Interviewer: Which surface of the target does the binder cover?

Designer: A stretch of helix and the nearby loops on an N-acetylmuramoyl-L-alanine amidase from Burkholderiaceae, where basic and hydrophobic side chains mix. All structures and binding outcomes here are computed, and none is measured.

Interviewer: The target sequence is: MTKLTADSVVYIVVHCSNTKPRQKVDKAYMERIHRLKGRLWIGYHYVLDRKGNIETGRALDQIGGHAPGFDNKSIGICMAGGLDQAGNRADNFTEVQRENLLQLVAVLHRQFPQAIVVGHRDLPNAKTECPNFDVKQFLQESGYVQPIHGAN

The starting design, a 78-residue minibinder, is: QSEEELERELVERLSDEQFREPSSRFREKIKDRPGLTEEQLGNISVAEFISYFLETDPSGFSEEVKEIARRMIERERQ

Each candidate makes swaps in the running best binder. What comes of F19M/E38W, in helices 2 and 3?

Designer: Predicted affinity falls. An aromatic ring becomes a flexible chain, and an acid becomes a bulky indole. Neither this candidate nor the start is placed reliably on the target, so contacts cannot explain the result.

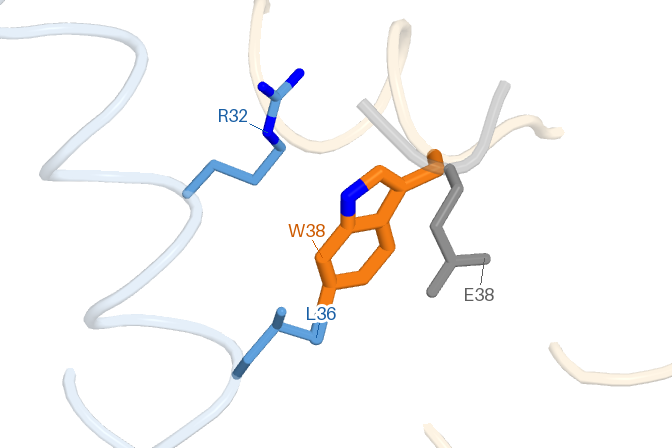
E38W near target R32 and L36, with the old binder laid onto the new pose, the old side chain gray, the new one orange and target residues blue. Only one of the repeated predictions is pictured each time, with dashes for its possible hydrogen bonds; some don't hold up in repeat predictions, and the text doesn't count them.

Interviewer: What about R27Y, in helix 2?

Designer: It is predicted to be harmful in this background. A positive charge gives way to an aromatic ring with a hydroxyl, but the binder's position is too uncertain to say what either touches.

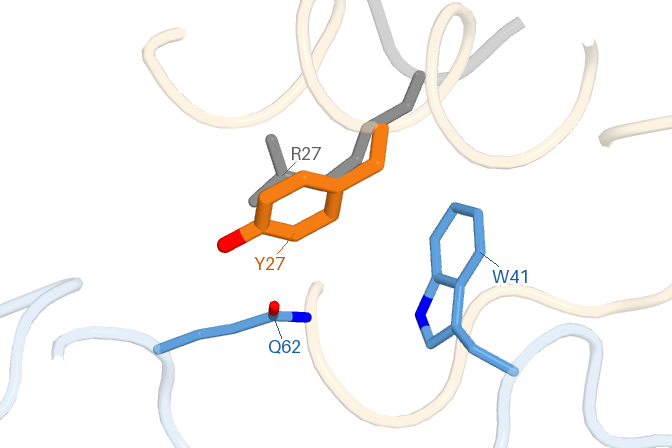
R27Y with target W41 and Q62.

Interviewer: And R8M, in helix 1?

Designer: Predicted affinity falls relative to the start. Methionine keeps a long side chain while dropping the charge, and no dependable binding arrangement emerges.

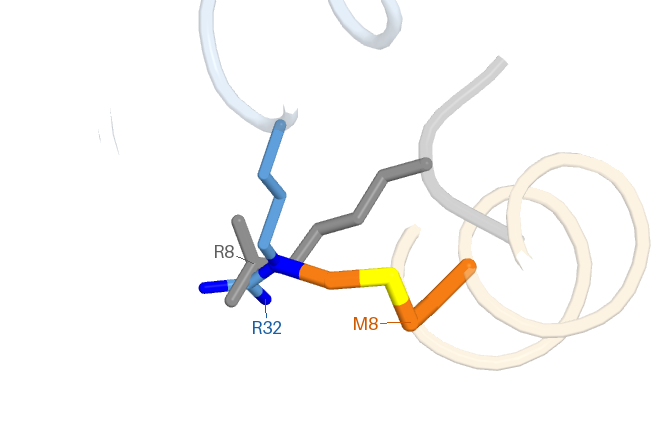
R8M near target R32, with the old binder laid onto the new pose.

Interviewer: How does L41F fare in helix 3?

Designer: This swap is predicted to be harmful. The side chain stays hydrophobic but becomes larger and flatter. With the docking unresolved, I cannot tell whether size is the problem.

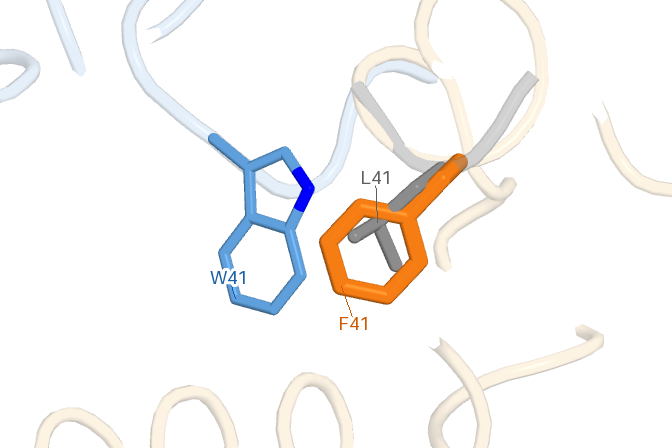
Binder swap L41F beside target W41.

Interviewer: What does F26M do in helix 2?

Designer: Predicted affinity falls. Methionine is more flexible than phenylalanine and may pack less firmly, though there is no trustworthy interface to check that against.

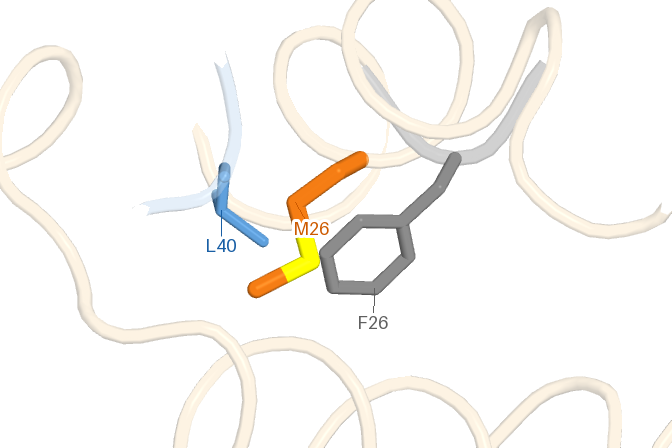
F26M with target L40.

Interviewer: Suppose helix 3 takes E38A/L41V.

Designer: The pair is predicted to be harmful. Both side chains shrink, and valine generally suits helices less well than leucine. The placement remains uncertain, and neither swap can be blamed alone.

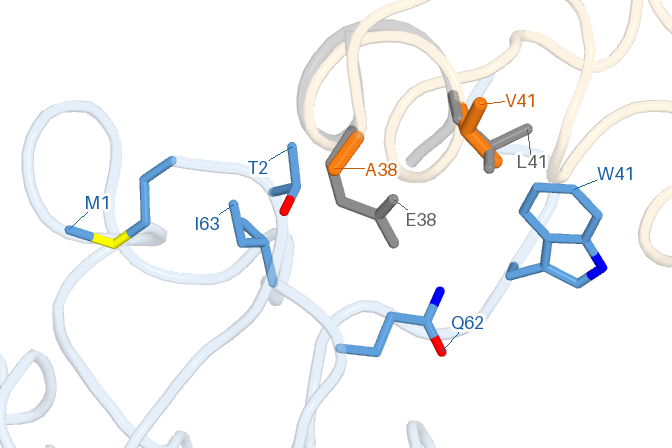
E38A/L41V with target M1, T2, W41, Q62 and I63.

Interviewer: And V46W, in helix 4?

Designer: With tryptophan there, predicted affinity falls. It needs far more room than valine, but the modelled complex is too doubtful to establish a clash.

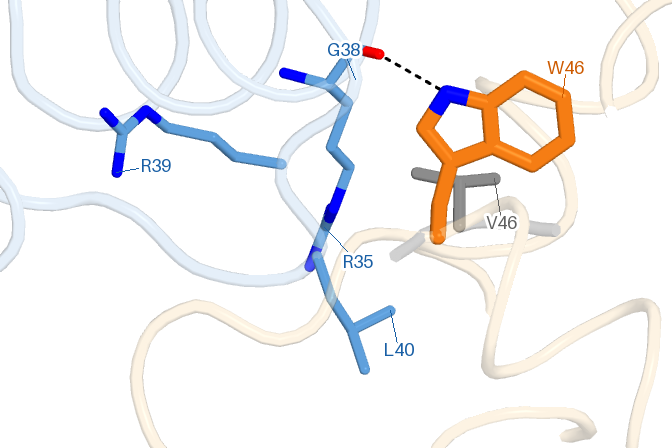
V46W with target R35, G38, R39 and L40.

Interviewer: What about F49Y, in the same helix?

Designer: It is predicted to be harmful, so the start remains the running best. The only addition is a hydroxyl, which can be costly to bury without a partner. That is conjecture while the binding geometry is unsettled.

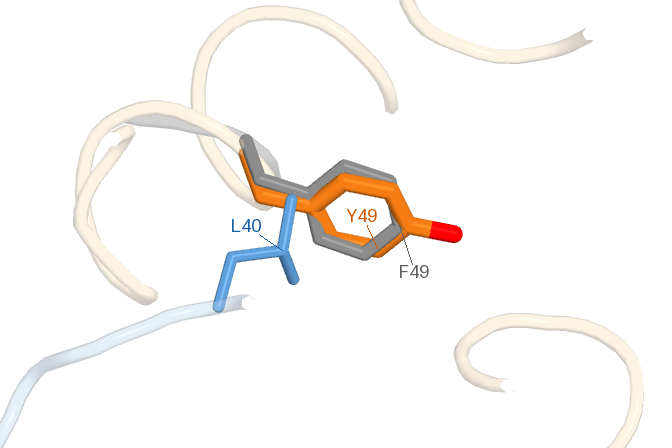
F49Y with target L40.

Interviewer: What happens with P22G, in helix 2?

Designer: Predicted affinity rises, and this becomes the running best. The binder now takes a credible position on the target, although G22 itself makes no lasting contact. Proline restricts the backbone and lacks an amide hydrogen, so removing it may let neighbouring residues settle against the target.

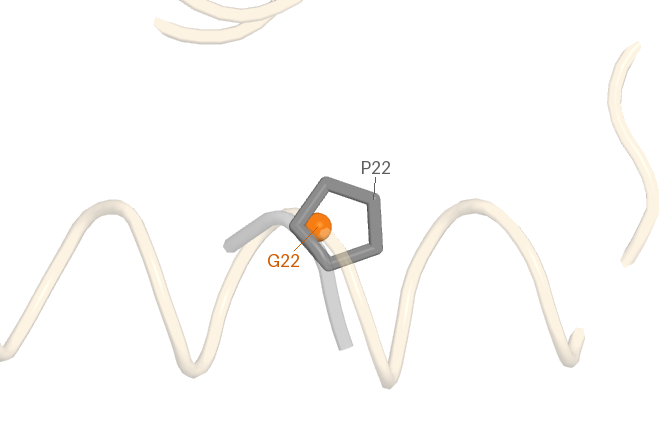
P22G, with no target residue close enough to be drawn.

Interviewer: With G22 carried forward, what does R27Y/F53W do in helices 2 and 4?

Designer: Together they are predicted to be helpful, and both are kept. Binder R27 already rests against target W41, and Y27 does too, plausibly offering a good aromatic partner for the indole. Position 53 has no consistent target contact before or after. R27Y alone is unfavorable in the starting design, so the gain could reflect the G22 background, W53 or their combination.

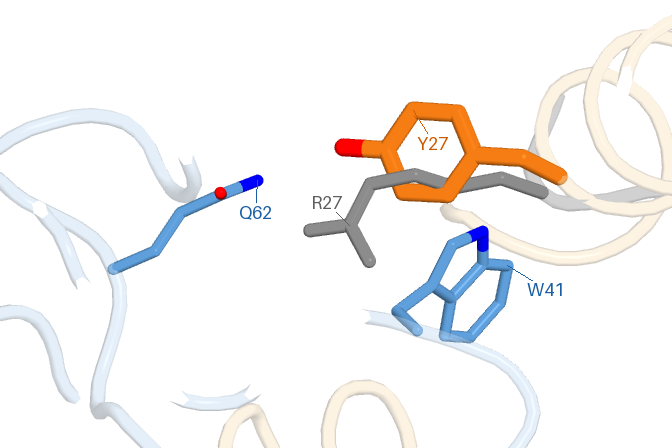
R27Y shown with target W41 and Q62.

Interviewer: How about S15T, in the loop before helix 2?

Designer: Predicted affinity rises, and T15 joins the running best. Neither serine nor threonine holds a contact with the target, and elsewhere binder E38 loses its packing against target T2. The contacts don't explain the gain; perhaps the branched side chain steadies the loop.

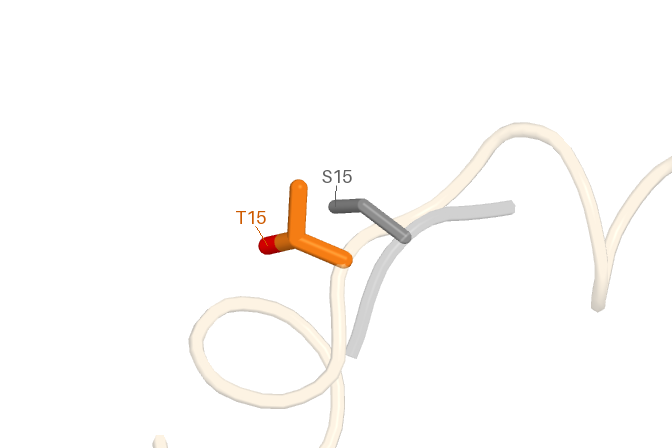
S15T, with no target residue near enough to show.

Interviewer: And E3A, early in helix 1?

Designer: That swap is predicted to be helpful and is carried forward. Neither residue engages the target steadily. Alanine favors helices and removes a charge from a very acidic stretch of the binder, so the benefit may be indirect.

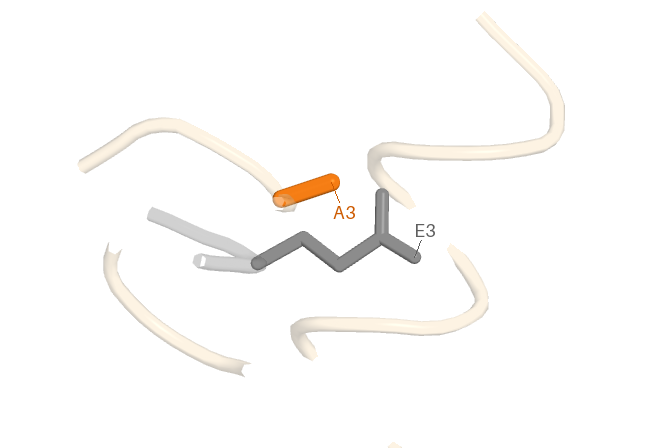
E3A, with no target residue within drawing range.

Interviewer: What comes of E7S/Q40E, in helices 1 and 3?

Designer: Predicted affinity falls sharply, and the pair is dropped. Binder E7 only grazes target G38, whereas S7 forms a hydrogen bond to the backbone of target R35. Binder position 40 has no stable target contact either way. A new hydrogen bond evidently does not guarantee improvement, and this candidate cannot separate the two swaps.

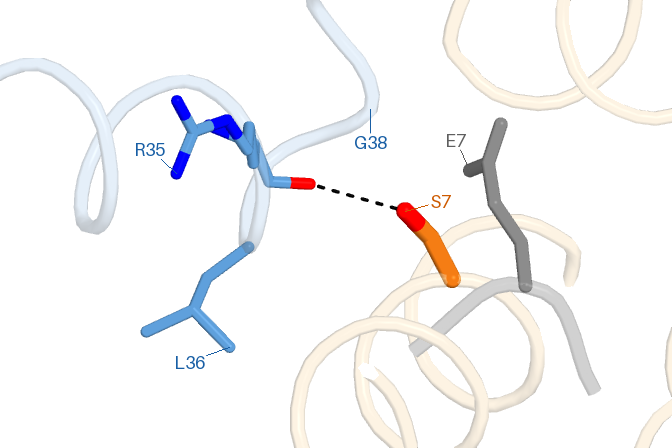
E7S with target R35, L36 and G38.

Interviewer: What does S51D do in helix 4?

Designer: It is predicted to be harmful. Neither side chain has a persistent partner on the target, so contacts offer no explanation. Aspartate is often unfavorable within a helix, which might matter here.

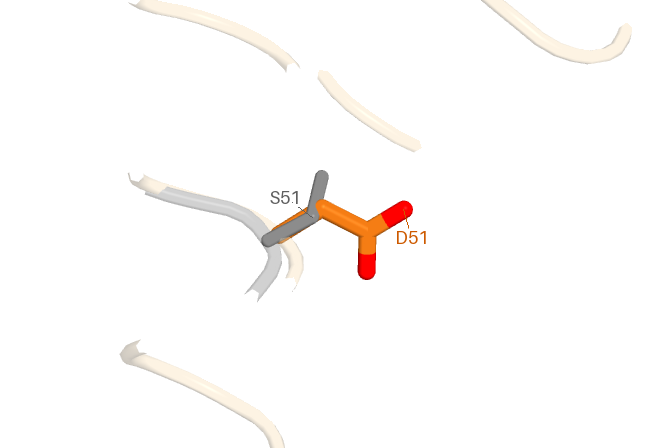
S51D, with no target residue close enough to appear.

Interviewer: And R8F/E38D, in helices 1 and 3?

Designer: Predicted affinity falls. Binder F8 packs against target L36, which R8 merely brushes, while shortening E38 to aspartate shifts its contact from target K3 to M1. Moving an acid away from lysine could cost more than the hydrophobic contact returns, but either swap might be responsible.

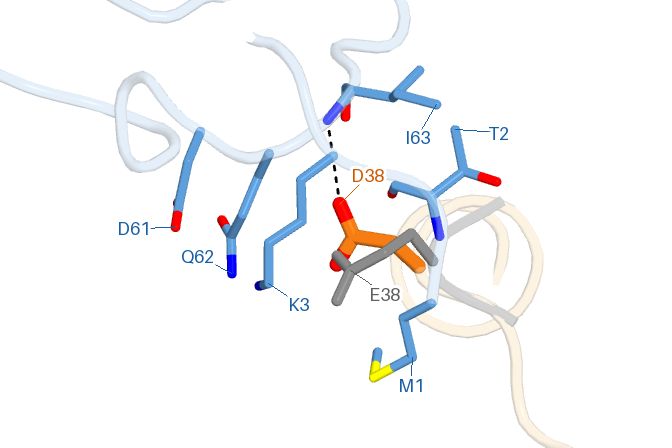
E38D with target M1, T2, K3, D61, Q62 and I63.

Interviewer: How does I44H fare, in the loop between helices 3 and 4?

Designer: It is predicted to be very harmful. The backbone hydrogen bond to target L40 survives, and histidine adds packing against target W41. Binder F26 also gains contact with that tryptophan, and binder E38 with target T2. However, the running best's hydrogen bond from Y27 to target Q62 disappears, as does the one from the backbone of binder L41 to target W41. My inference is that histidine rearranges this region, and the extra packing fails to repay the lost bonds.

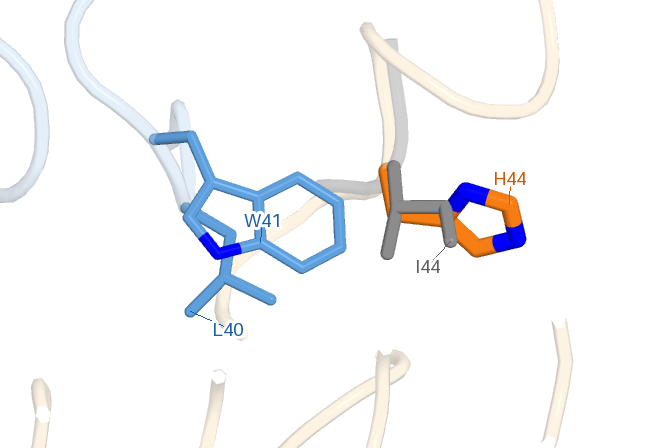
I44H with target L40 and W41.

Interviewer: What about E7S on its own?

Designer: Predicted affinity falls steeply, so this swap needs no help from Q40E to do damage. S7 only skims target R35, L36 and G38, where E7 skims G38. Such faint contacts hardly explain the loss. Glutamate may supply longer-range attraction to the target's arginines, or support helix 1 better than serine.

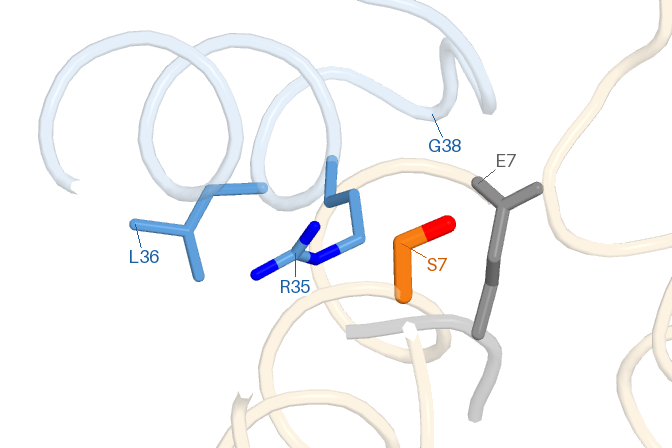
The single swap E7S with target R35, L36 and G38.

Interviewer: Which design is best overall?

Designer: The one carrying E3A/S15T/P22G/R27Y/F53W. Its predicted affinity is far above the start's, and its interface is modelled with confidence. Its sequence is: QSAEELERELVERLTDEQFREGSSRFYEKIKDRPGLTEEQLGNISVAEFISYWLETDPSGFSEEVKEIARRMIERERQ

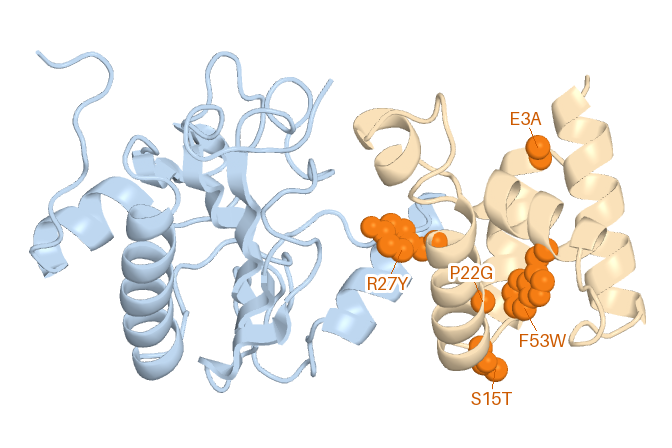
The whole final complex, with the target pale blue, the binder pale orange and side chains that differ from the start as orange spheres.

Interviewer: So what does this target want from a binder?

Designer: The predictions favor an acid and hydrophobic side chains against the target's helix. Binder D16 forms salt bridges with target R32 and R35, binder V11 lies against target R35 and L36, and binder F19 also meets R35.

In the adjoining loop, target L40 is covered by binder S23, F26 and F49, and target W41 by binder S23 and Y27. That suggests a small residue accompanied by aromatics, with the tyrosine also hydrogen bonding to target Q62. At the target's N-terminus, binder glutamates E38 and E39 rest against K3 and M1, respectively.

The backbone contributes too. Binder L41, G42, I44 and V46 use theirs to hydrogen bond with target W41, R58, L40 and G38, respectively, and the compact V46 nestles against target R35, G38 and R39.

Interviewer: And what should be kept or avoided?

Designer: The predictions favor keeping binder G22, T15 and A3, although none holds a steady target contact, and keeping Y27 with W53. They weigh most heavily against serine at binder position 7 and histidine at 44, and also against S51D and R8F/E38D. The swaps rejected before the binder has a reliable placement say less about this interface. Above all, the predictions favor preserving the hydrogen bonds around target W41 and Q62 over adding packing at their expense.